Q: The target is the ATP-dependent Clp protease ATP-binding subunit from a Solirubrobacterales bacterium, and the chain modelled may be only one domain of it. Target sequence: MLPVSESARRALQDAEAEARSLHHSYVGTEHVLLGILREDEGRATGVLGPLGVSHAKVRSAIVGMMGVGIEAPQGELPLTAAAQNAVERAGREASVLGADEVGSEHILLALLRDPAGAASRIIRQLDVDPASIRPAIS
The starting design is a minibinder of 75 residues. Starting sequence: MSMSASEFIARFRAYFGRLSNDPADRRKMDRILAELARQDLSLEELREKLRRGILQLEFSPNAGFNAYRRAEREA

A model of the two together, with the target as the first chain:
């Protein structure tokens, strides 16, 4: 089991804050993507920025495609099944790349394994092919 | 003042149908609601299981929780 890096941990904590800012009562893959993009030193951000995938653009796409919640949520926010699966699969992504810990880039690759998932749909909405991201990271 | 589980399901289904525009999530939620309707649940058991069911949606969890909040305001 590879340990989770500090930056990946912060990206997951930031994902919850992002969901709250949208009044969403859950943390989905779209919020995990936002949390990753909020980290200045993440390798995922270094790949996504040049592709035109910024925090601001992703957040705007989330609001347009999914809306906001009708009231501020209370308590701890649960992960959707898709977000939980992606976090669990990130270990395999790190292993395949020979990494010694699970970083935000591995979580990103796991998010994008599901082409029907919200994160993948958002990336395509921004005119980026999600399949182009793996070669840029490896 | 008290609402039955079946009445909550009917209200939730109506709100969710108006709020979600993702066909796959609509089909998934219909299956979830049908299963919950068969279980003869108390309202509180239904509410908890439905919140967990909304988390199975790929694209429409926000629509699900918004519909839940609207149905809840009458319970």
């Amino acid at each position: 089991m590879l340990p989770v890096s500090e930056s990946a941990r912060r990206a997951l904590q930031d994902a919850e804050a992002e969901a709250r800012s949208l009044h969403h009562s859950y943390v989905g893959t779209e919020h995990v993507l936002l949390g990753i993009l909020r980290e200045d030193e993440g390798r995922a951000t270094g790949v996504l920025g040049p592709l035109g995938v910024s925090h601001a653009k992703v957040r705007s796409a989330i609001v347009g495609m999914m809306g906001v919640g009708i009231e501020a949520p209370q308590g701890e926010l649960p992960l959707t099944a898709a977000a939980q699966n992606a976090v669990e699969r990130a270990g395999r992504e790190a292993s395949v790349l020979g990494a010694d810990e699970v970083g935000s880039e591995h979580i990103l690759l796991a998010l994008l394994r599901d082409p029907a998932g919200a994160a993948s749909r958002i990336i395509r909405q921004l005119d980026v092919d999600p399949a182009s991201i793996r070669p840029a990271i490896s | 003042m008290s609402m039955s589980a079946s009445e909550f399901i009917a209200r939730f289904r109506a709100y969710f149908g108006r709020l979600s525009n993702d066909p796959a999530d609509r089909r998934k939620m219909d299956r979830i609601l049908a299963e919950l309707a068969r279980q003869d649940l108390s309202l509180e058991e239904l509410r908890e299981k439905l919140r967990r069911g909304i988390l199975q949606l790929e694209f429409s969890p926000n629509a699900g929780f918004n519909a839940y909040r609207r149905a809840e305001r009458e319970a």
What kind of protein is the target, and what does the site look like?

A: Clp ATPases unfold proteins and feed them to a partner protease for degradation. The site combines loops and helix surfaces. One stretch runs from His23 to Tyr26, another from Met65 to Glu71, a third from Pro78 to Ala82, and the last from Asp114 to Arg121. Much of it is nonpolar, but Glu71 and Asp114 are negative and Arg121 is positive. The binder meets it with Asp22 in a loop, the end of its third helix, the loop that follows, and its fourth helix. Structures and effects alike are computed, the effects from interface scores; nothing here was measured by experiment.

Q: The first design carries Q56E/Y68L. What do those positions do beforehand?

A: Gln56, on helix 3, only grazes the target's Ala81, and Tyr68, on helix 4, has no steady contact with the target. With both mutations, the design is expected to be a stronger binder, so both are carried forward. Glu56 still only grazes Ala81 and Leu68 still has no steady contact, so the contacts don't explain the gain, and the pair can't be split.

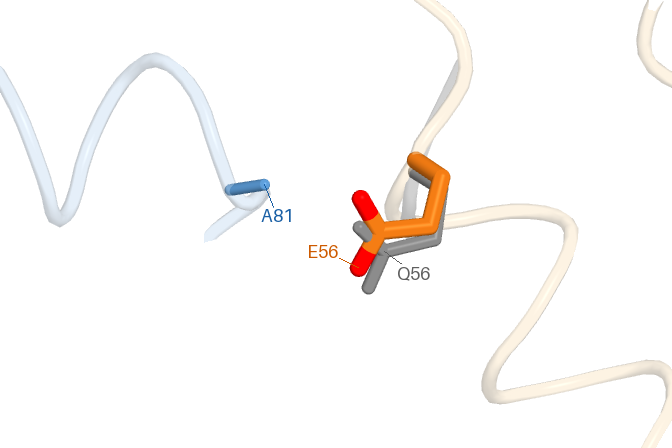
Q56E, with the old side chain in gray, the new one in orange and the target's Ala81 in blue. Dashes in these pictures mark polar contacts in a single prediction; some don't hold up in repeat predictions, and the text doesn't count them.

Q: Next is F65T. What does Phe65 offer?

A: Phe65 sits on helix 4 and lies against the target's Ser25 and Tyr26. Predicted affinity decreases with threonine, and Phe65 stays. Thr65 has only slight contact with Ser25, and Arg69 of the binder loses its hydrogen bond to that same residue. The backbone of Asn62 gains a hydrogen bond to Tyr26, which doesn't make up for this. The likely reason is size: threonine is too small to replace the aromatic ring's contact.

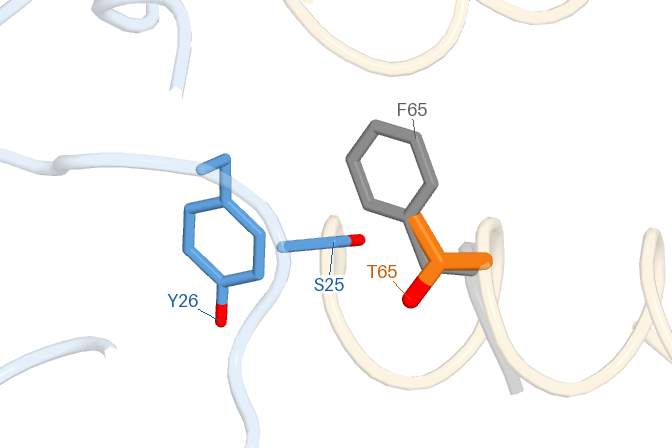
F65T beside the target's Ser25 and Tyr26.

Q: What about R70P, further along the same helix?

A: Arg70 has no steady contact with the target in the best design so far. Even so, the proline version is expected to be a much weaker binder, and it is dropped. The model no longer places the binder with any confidence, so there are no new contacts to read. Proline tends to disrupt a helix, so the damage probably comes through the binder's own fold.

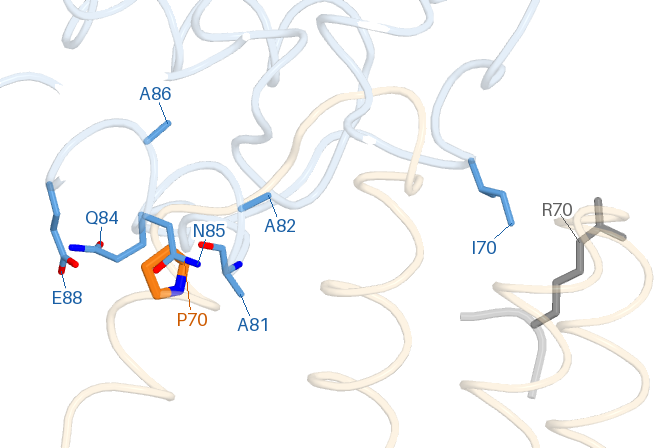
R70P laid onto the earlier design's pose, with the target's Ile70 and residues from Ala81 to Glu88 nearby.

Q: L55M swaps one nonpolar side chain for another. What is Leu55 touching?

A: Leu55, on helix 3, rests on the target's Pro78 and Thr80, while its backbone shares a hydrogen bond with the backbone of Ala81. Predicted binding is greatly reduced with methionine, so leucine remains. Yet Met55 keeps all those contacts and adds Tyr26 and Leu79. The contact list doesn't explain the loss.

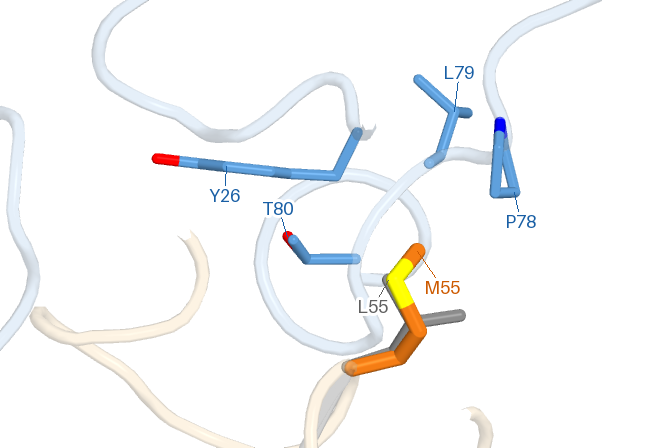
L55M near the target's Tyr26, Pro78, Leu79 and Thr80.

Q: Now two mutations on helix 4 together, N62E/F65H. What is there first?

A: Asn62 lies against His24 and Tyr26 of the target, and its side chain hydrogen-bonds to the backbone of Met66 and Val68. Phe65 covers Ser25 and Tyr26. The double mutant is expected to be a far weaker binder and isn't kept. Glu62 turns to Ser25 instead, bonding to its backbone and side chain, and His65 touches only Ser25. Asn66 loses its contact with Ile70, and Arg69 loses its hydrogen bond to Ser25 and its packing on Glu71. A new hydrogen bond from Glu58 to the backbone of Ala118 doesn't offset this. The loss of the bonds to Met66 and Val68 may matter, but the two mutations can't be separated here.

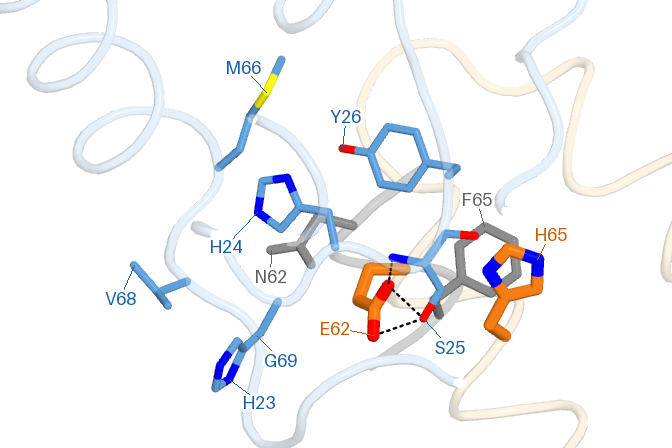
N62E/F65H against the target's His23 to Tyr26 and Met66 to Gly69.

Q: R69Y removes a positive charge. What is Arg69 doing?

A: Arg69, on helix 4, forms a salt bridge with the target's Glu71, lies against it, and hydrogen-bonds to Ser25. Predicted affinity increases with tyrosine, and R69Y joins the best design so far. Tyr69 gives up the salt bridge and the Ser25 bond, but it hydrogen-bonds to Glu71 and packs on both Glu71 and Ile70. Tyrosine can pair a nonpolar ring with a polar hydroxyl, which plausibly suits a spot where Ile70 and Glu71 are neighbors.

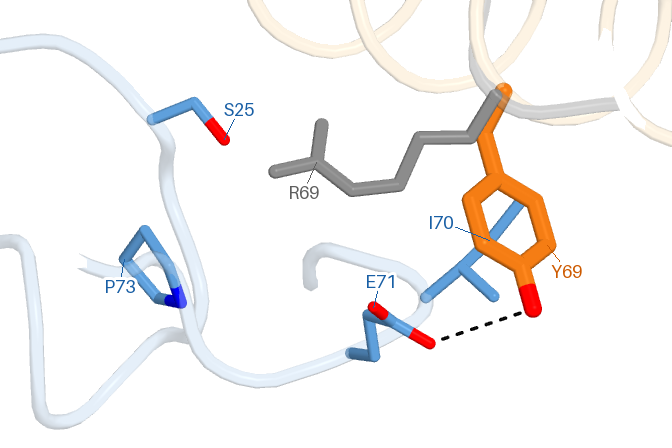
R69Y with the target's Ser25, Ile70, Glu71 and Pro73.

Q: Then N62R, this time changing Asn62 alone. Does its role still look the same?

A: Yes, it still touches His24 and Tyr26 and bonds to the backbone of Met66 and Val68. The arginine version is expected to be a much weaker binder, and Asn62 is retained. Arg62 keeps Tyr26 and the bond to Val68 but loses His24 and the bond to Met66. Around it, Phe65 comes away from Ser25, and the side chain of Asn66 loses its bonds to the backbone of Val68 and Ile70. Arginine is probably too large for a place that a compact polar side chain fills.

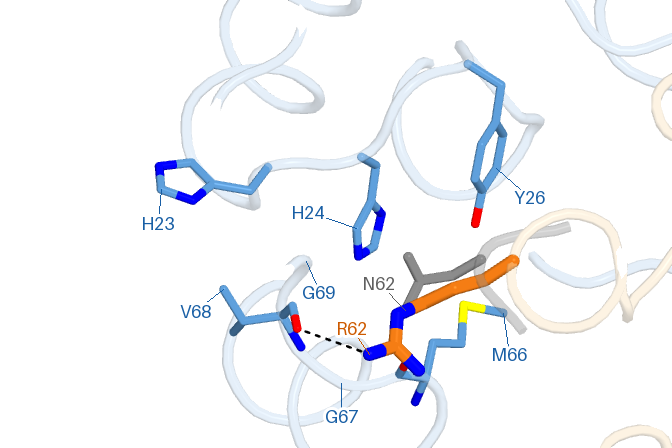
N62R near the target's His23, His24, Tyr26 and the stretch from Met66 to Gly69.

Q: Back at position 55, what does L55F do?

A: Leu55 still rests on Pro78 and Thr80, with its backbone bonded to Ala81. Predicted binding is much reduced by phenylalanine, so the mutation is rejected. Phe55 keeps Pro78 and the backbone bond and reaches Tyr26, but it loses Thr80, and the binder's Pro61 loses Thr80 too. The backbone of Asn62 gains a bond to Tyr26. The larger ring may displace its surroundings.

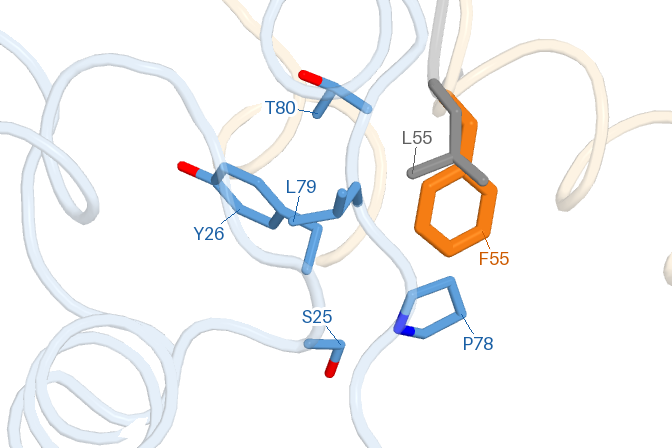
L55F with the target's Ser25, Tyr26, Pro78, Leu79 and Thr80.

Q: P61W puts a large aromatic at the start of helix 4. What is Pro61's part?

A: In the best design so far, Pro61 packs on the target's Tyr26 and Thr80. Tryptophan is expected to make a far weaker binder, and proline stays. The model gives no trustworthy placement for this version, so its contacts can't be read. Trp61 may simply be too bulky for the space.

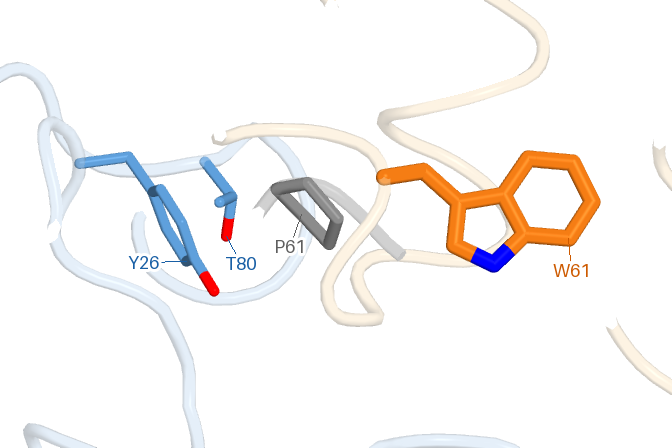
P61W beside the target's Tyr26 and Thr80.

Q: What about D22G, away from the helices' main contacts?

A: Asp22 sits in a loop and forms a salt bridge with the target's Arg121. Predicted affinity decreases sharply with glycine, and Asp22 is kept. Gly22 has no steady contact, Phe59 loses Ala118, and Pro61 loses Thr80. Glycine has no charge to offer Arg121, which is the likely cause.

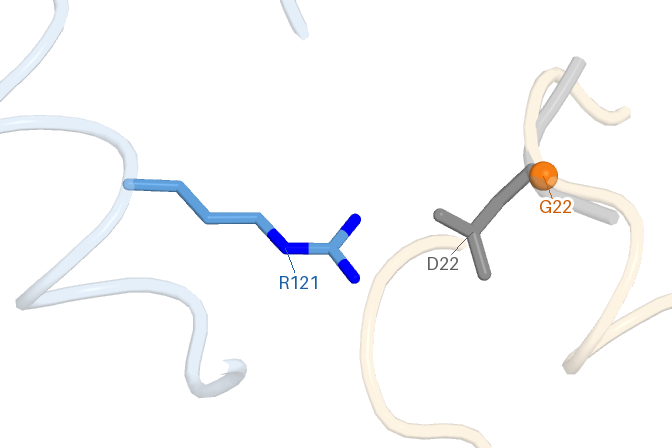
D22G facing the target's Arg121.

Q: F59R also sits near Arg121. What does Phe59 touch?

A: Phe59, in the loop between helices 3 and 4, packs on the target's Met65, Met66, Ala118 and Arg121. The arginine version is expected to be a much weaker binder and goes no further. Arg59 is left touching only Arg121, a like charge, while Asp22 loses its salt bridge to that residue and Pro61 loses Thr80. Repulsion between the two arginines and the loss of nonpolar contact probably both count.

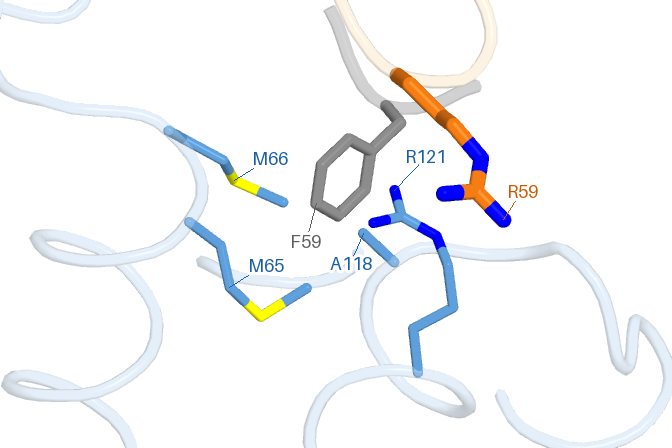
F59R among the target's Met65, Met66, Ala118 and Arg121.

Q: E56M/E58D changes two acidic positions. What are they doing?

A: Glu56 grazes Ala81, and Glu58, in the loop after helix 3, lies close to the target's Asp114, which has the same charge. Predicted binding is essentially unchanged, so neither mutation is adopted. Met56 now packs on Ala81, while Asp58 leaves the like charges facing each other. Keeping the same charge at 58 may be why little shifts there, though the pair was only judged together.

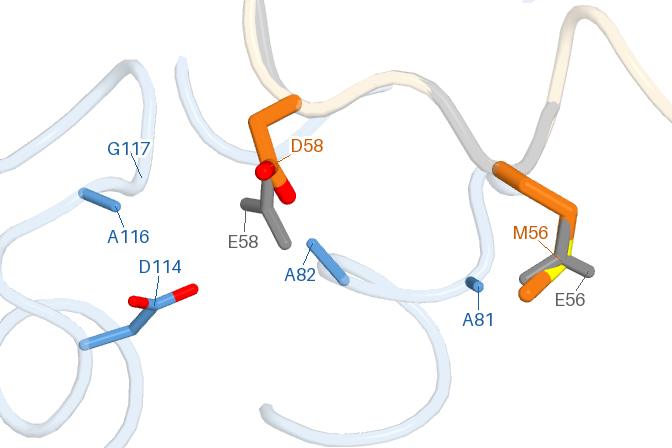
E56M/E58D near the target's Ala81, Ala82, Asp114, Ala116 and Gly117.

Q: E58Y/N66A takes that acid away and changes helix 4 as well. What does Asn66 contribute?

A: Asn66 packs on the target's Ile70, and its side chain hydrogen-bonds to the backbone of Val68 and Ile70. Glu58 still faces Asp114. Together the mutations are expected to give a far weaker binder, and both are discarded. Tyr58 only brushes Ala116, Gly117 and Ala118, and Ala66 only brushes Ile70. Tyr69 also loses its packing on Glu71, and Arg70 its packing on Ile70. Alanine can't make the side-chain hydrogen bonds of asparagine, a plausible part of the loss, but the share of each mutation is unknown.

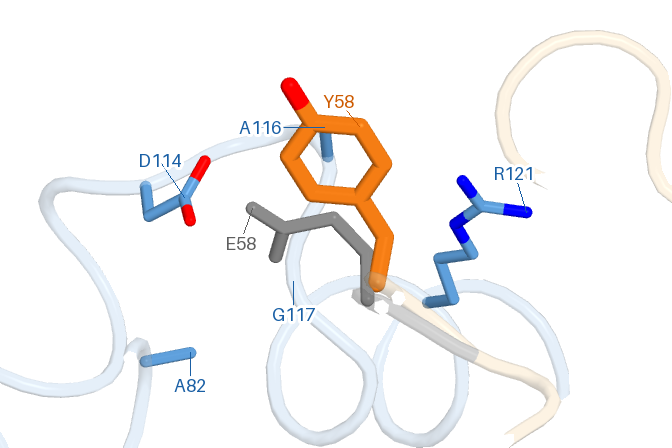
E58Y with the target's Ala82, Asp114, Ala116, Gly117 and Arg121.

Q: Position 70 returns with R70L. Is Arg70 in contact now?

A: Yes, in the best design so far it packs on the target's Ile70. With leucine, predicted affinity stays about the same, and Arg70 remains. Leu70 packs on Ile70 as well, so the nonpolar contact seems to be met either way, without need of a charge.

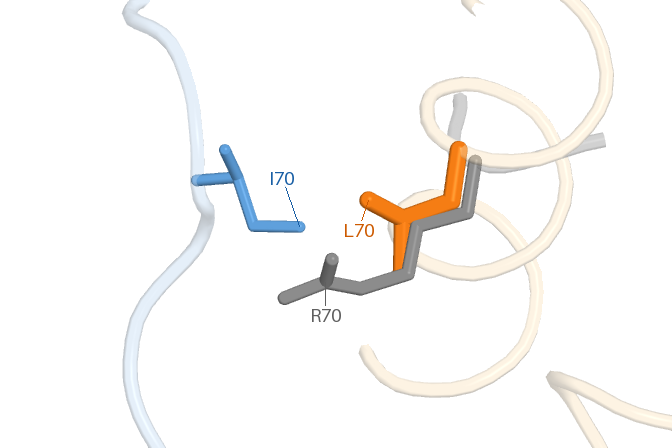
R70L against the target's Ile70.

Q: L55E puts a charge where Leu55 was. What happens?

A: Leu55 has the same contacts as before, with Pro78, Thr80 and the backbone of Ala81. Glutamate is expected to be a much weaker binder, and leucine is kept. The model finds no reliable placement, so there are no contacts to compare. A negative charge probably suits this largely nonpolar contact badly.

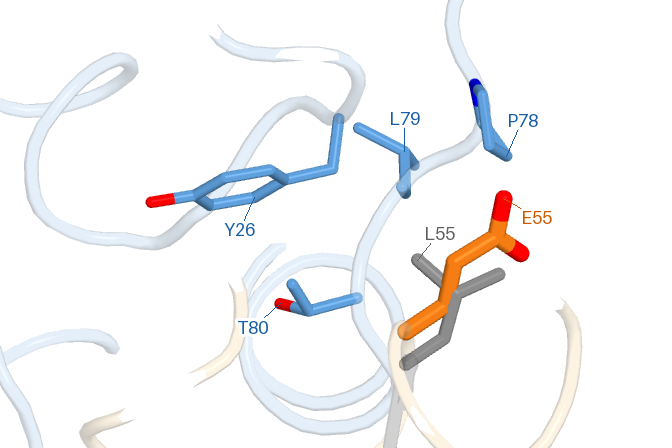
L55E laid onto the earlier design's pose, near the target's Tyr26, Pro78, Leu79 and Thr80.

Q: And L55V, a smaller nonpolar side chain?

A: It replaces that same leucine contact with Pro78 and Thr80. Predicted binding is reduced, though less drastically than with the other replacements at 55, and valine isn't taken up. Val55 keeps Pro78 and the backbone bond to Ala81 but loses Thr80, as does Pro61. Valine is probably too short to fill the space.

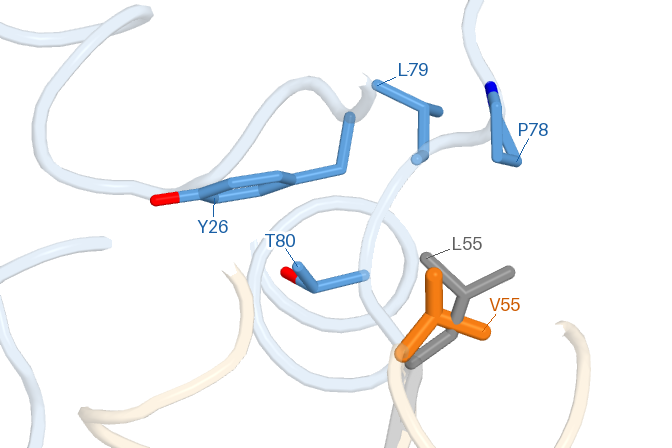
L55V with the target's Tyr26, Pro78, Leu79 and Thr80.

Q: Which design ends up best?

A: The one carrying Q56E/Y68L and R69Y, which is predicted to be a much stronger binder than the starting design. Final sequence: MSMSASEFIARFRAYFGRLSNDPADRRKMDRILAELARQDLSLEELREKLRRGILELEFSPNAGFNALYRAEREA

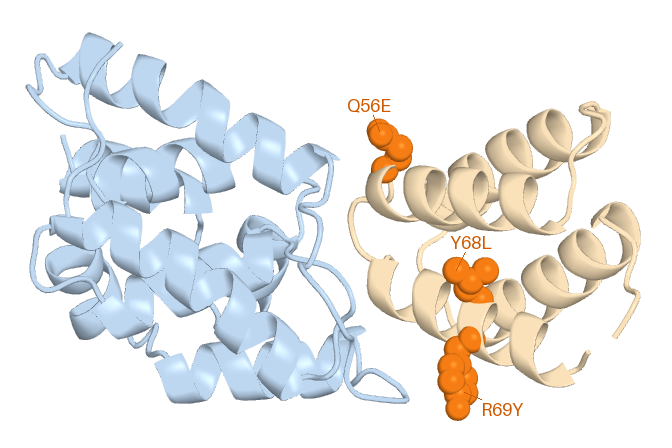
The whole final complex, with the target in pale blue, the binder in pale orange and the side chains that differ from the start as orange spheres.

Q: So what does this target want from a binder?

A: The predictions favor leucine at 55, against Pro78 and Thr80: methionine, phenylalanine, valine and glutamate all lose, and three of them keep the backbone bond to Ala81, so that bond isn't enough. They favor an aromatic at 59 over Met65, Met66 and Ala118, with no positive charge added beside Arg121, and an acid at 22 to pair with that arginine. Proline at 61 is preferred to bulky tryptophan.

On helix 4, compact, polar Asn62 suits the backbone of Met66 and Val68, and arginine there is disfavored. Phe65 covers Ser25 and Tyr26 better than small threonine. Asn66 looks useful for its bonds to Val68 and Ile70, but it was only changed alongside Glu58. Tyr69 serves Ile70 and Glu71 better than arginine. Position 70 accepts arginine or leucine, but proline should be avoided.

Positions 56 and 58 look tolerant of E56M/E58D, and the gain from Q56E/Y68L remains shared and unexplained. The broad lesson is to match nonpolar surface with well-sized nonpolar groups, answer Arg121 with a negative charge, and satisfy the exposed backbone with small polar side chains. Contacts alone are an imperfect guide, as L55M shows, and whether any of these designs really binds is still unknown.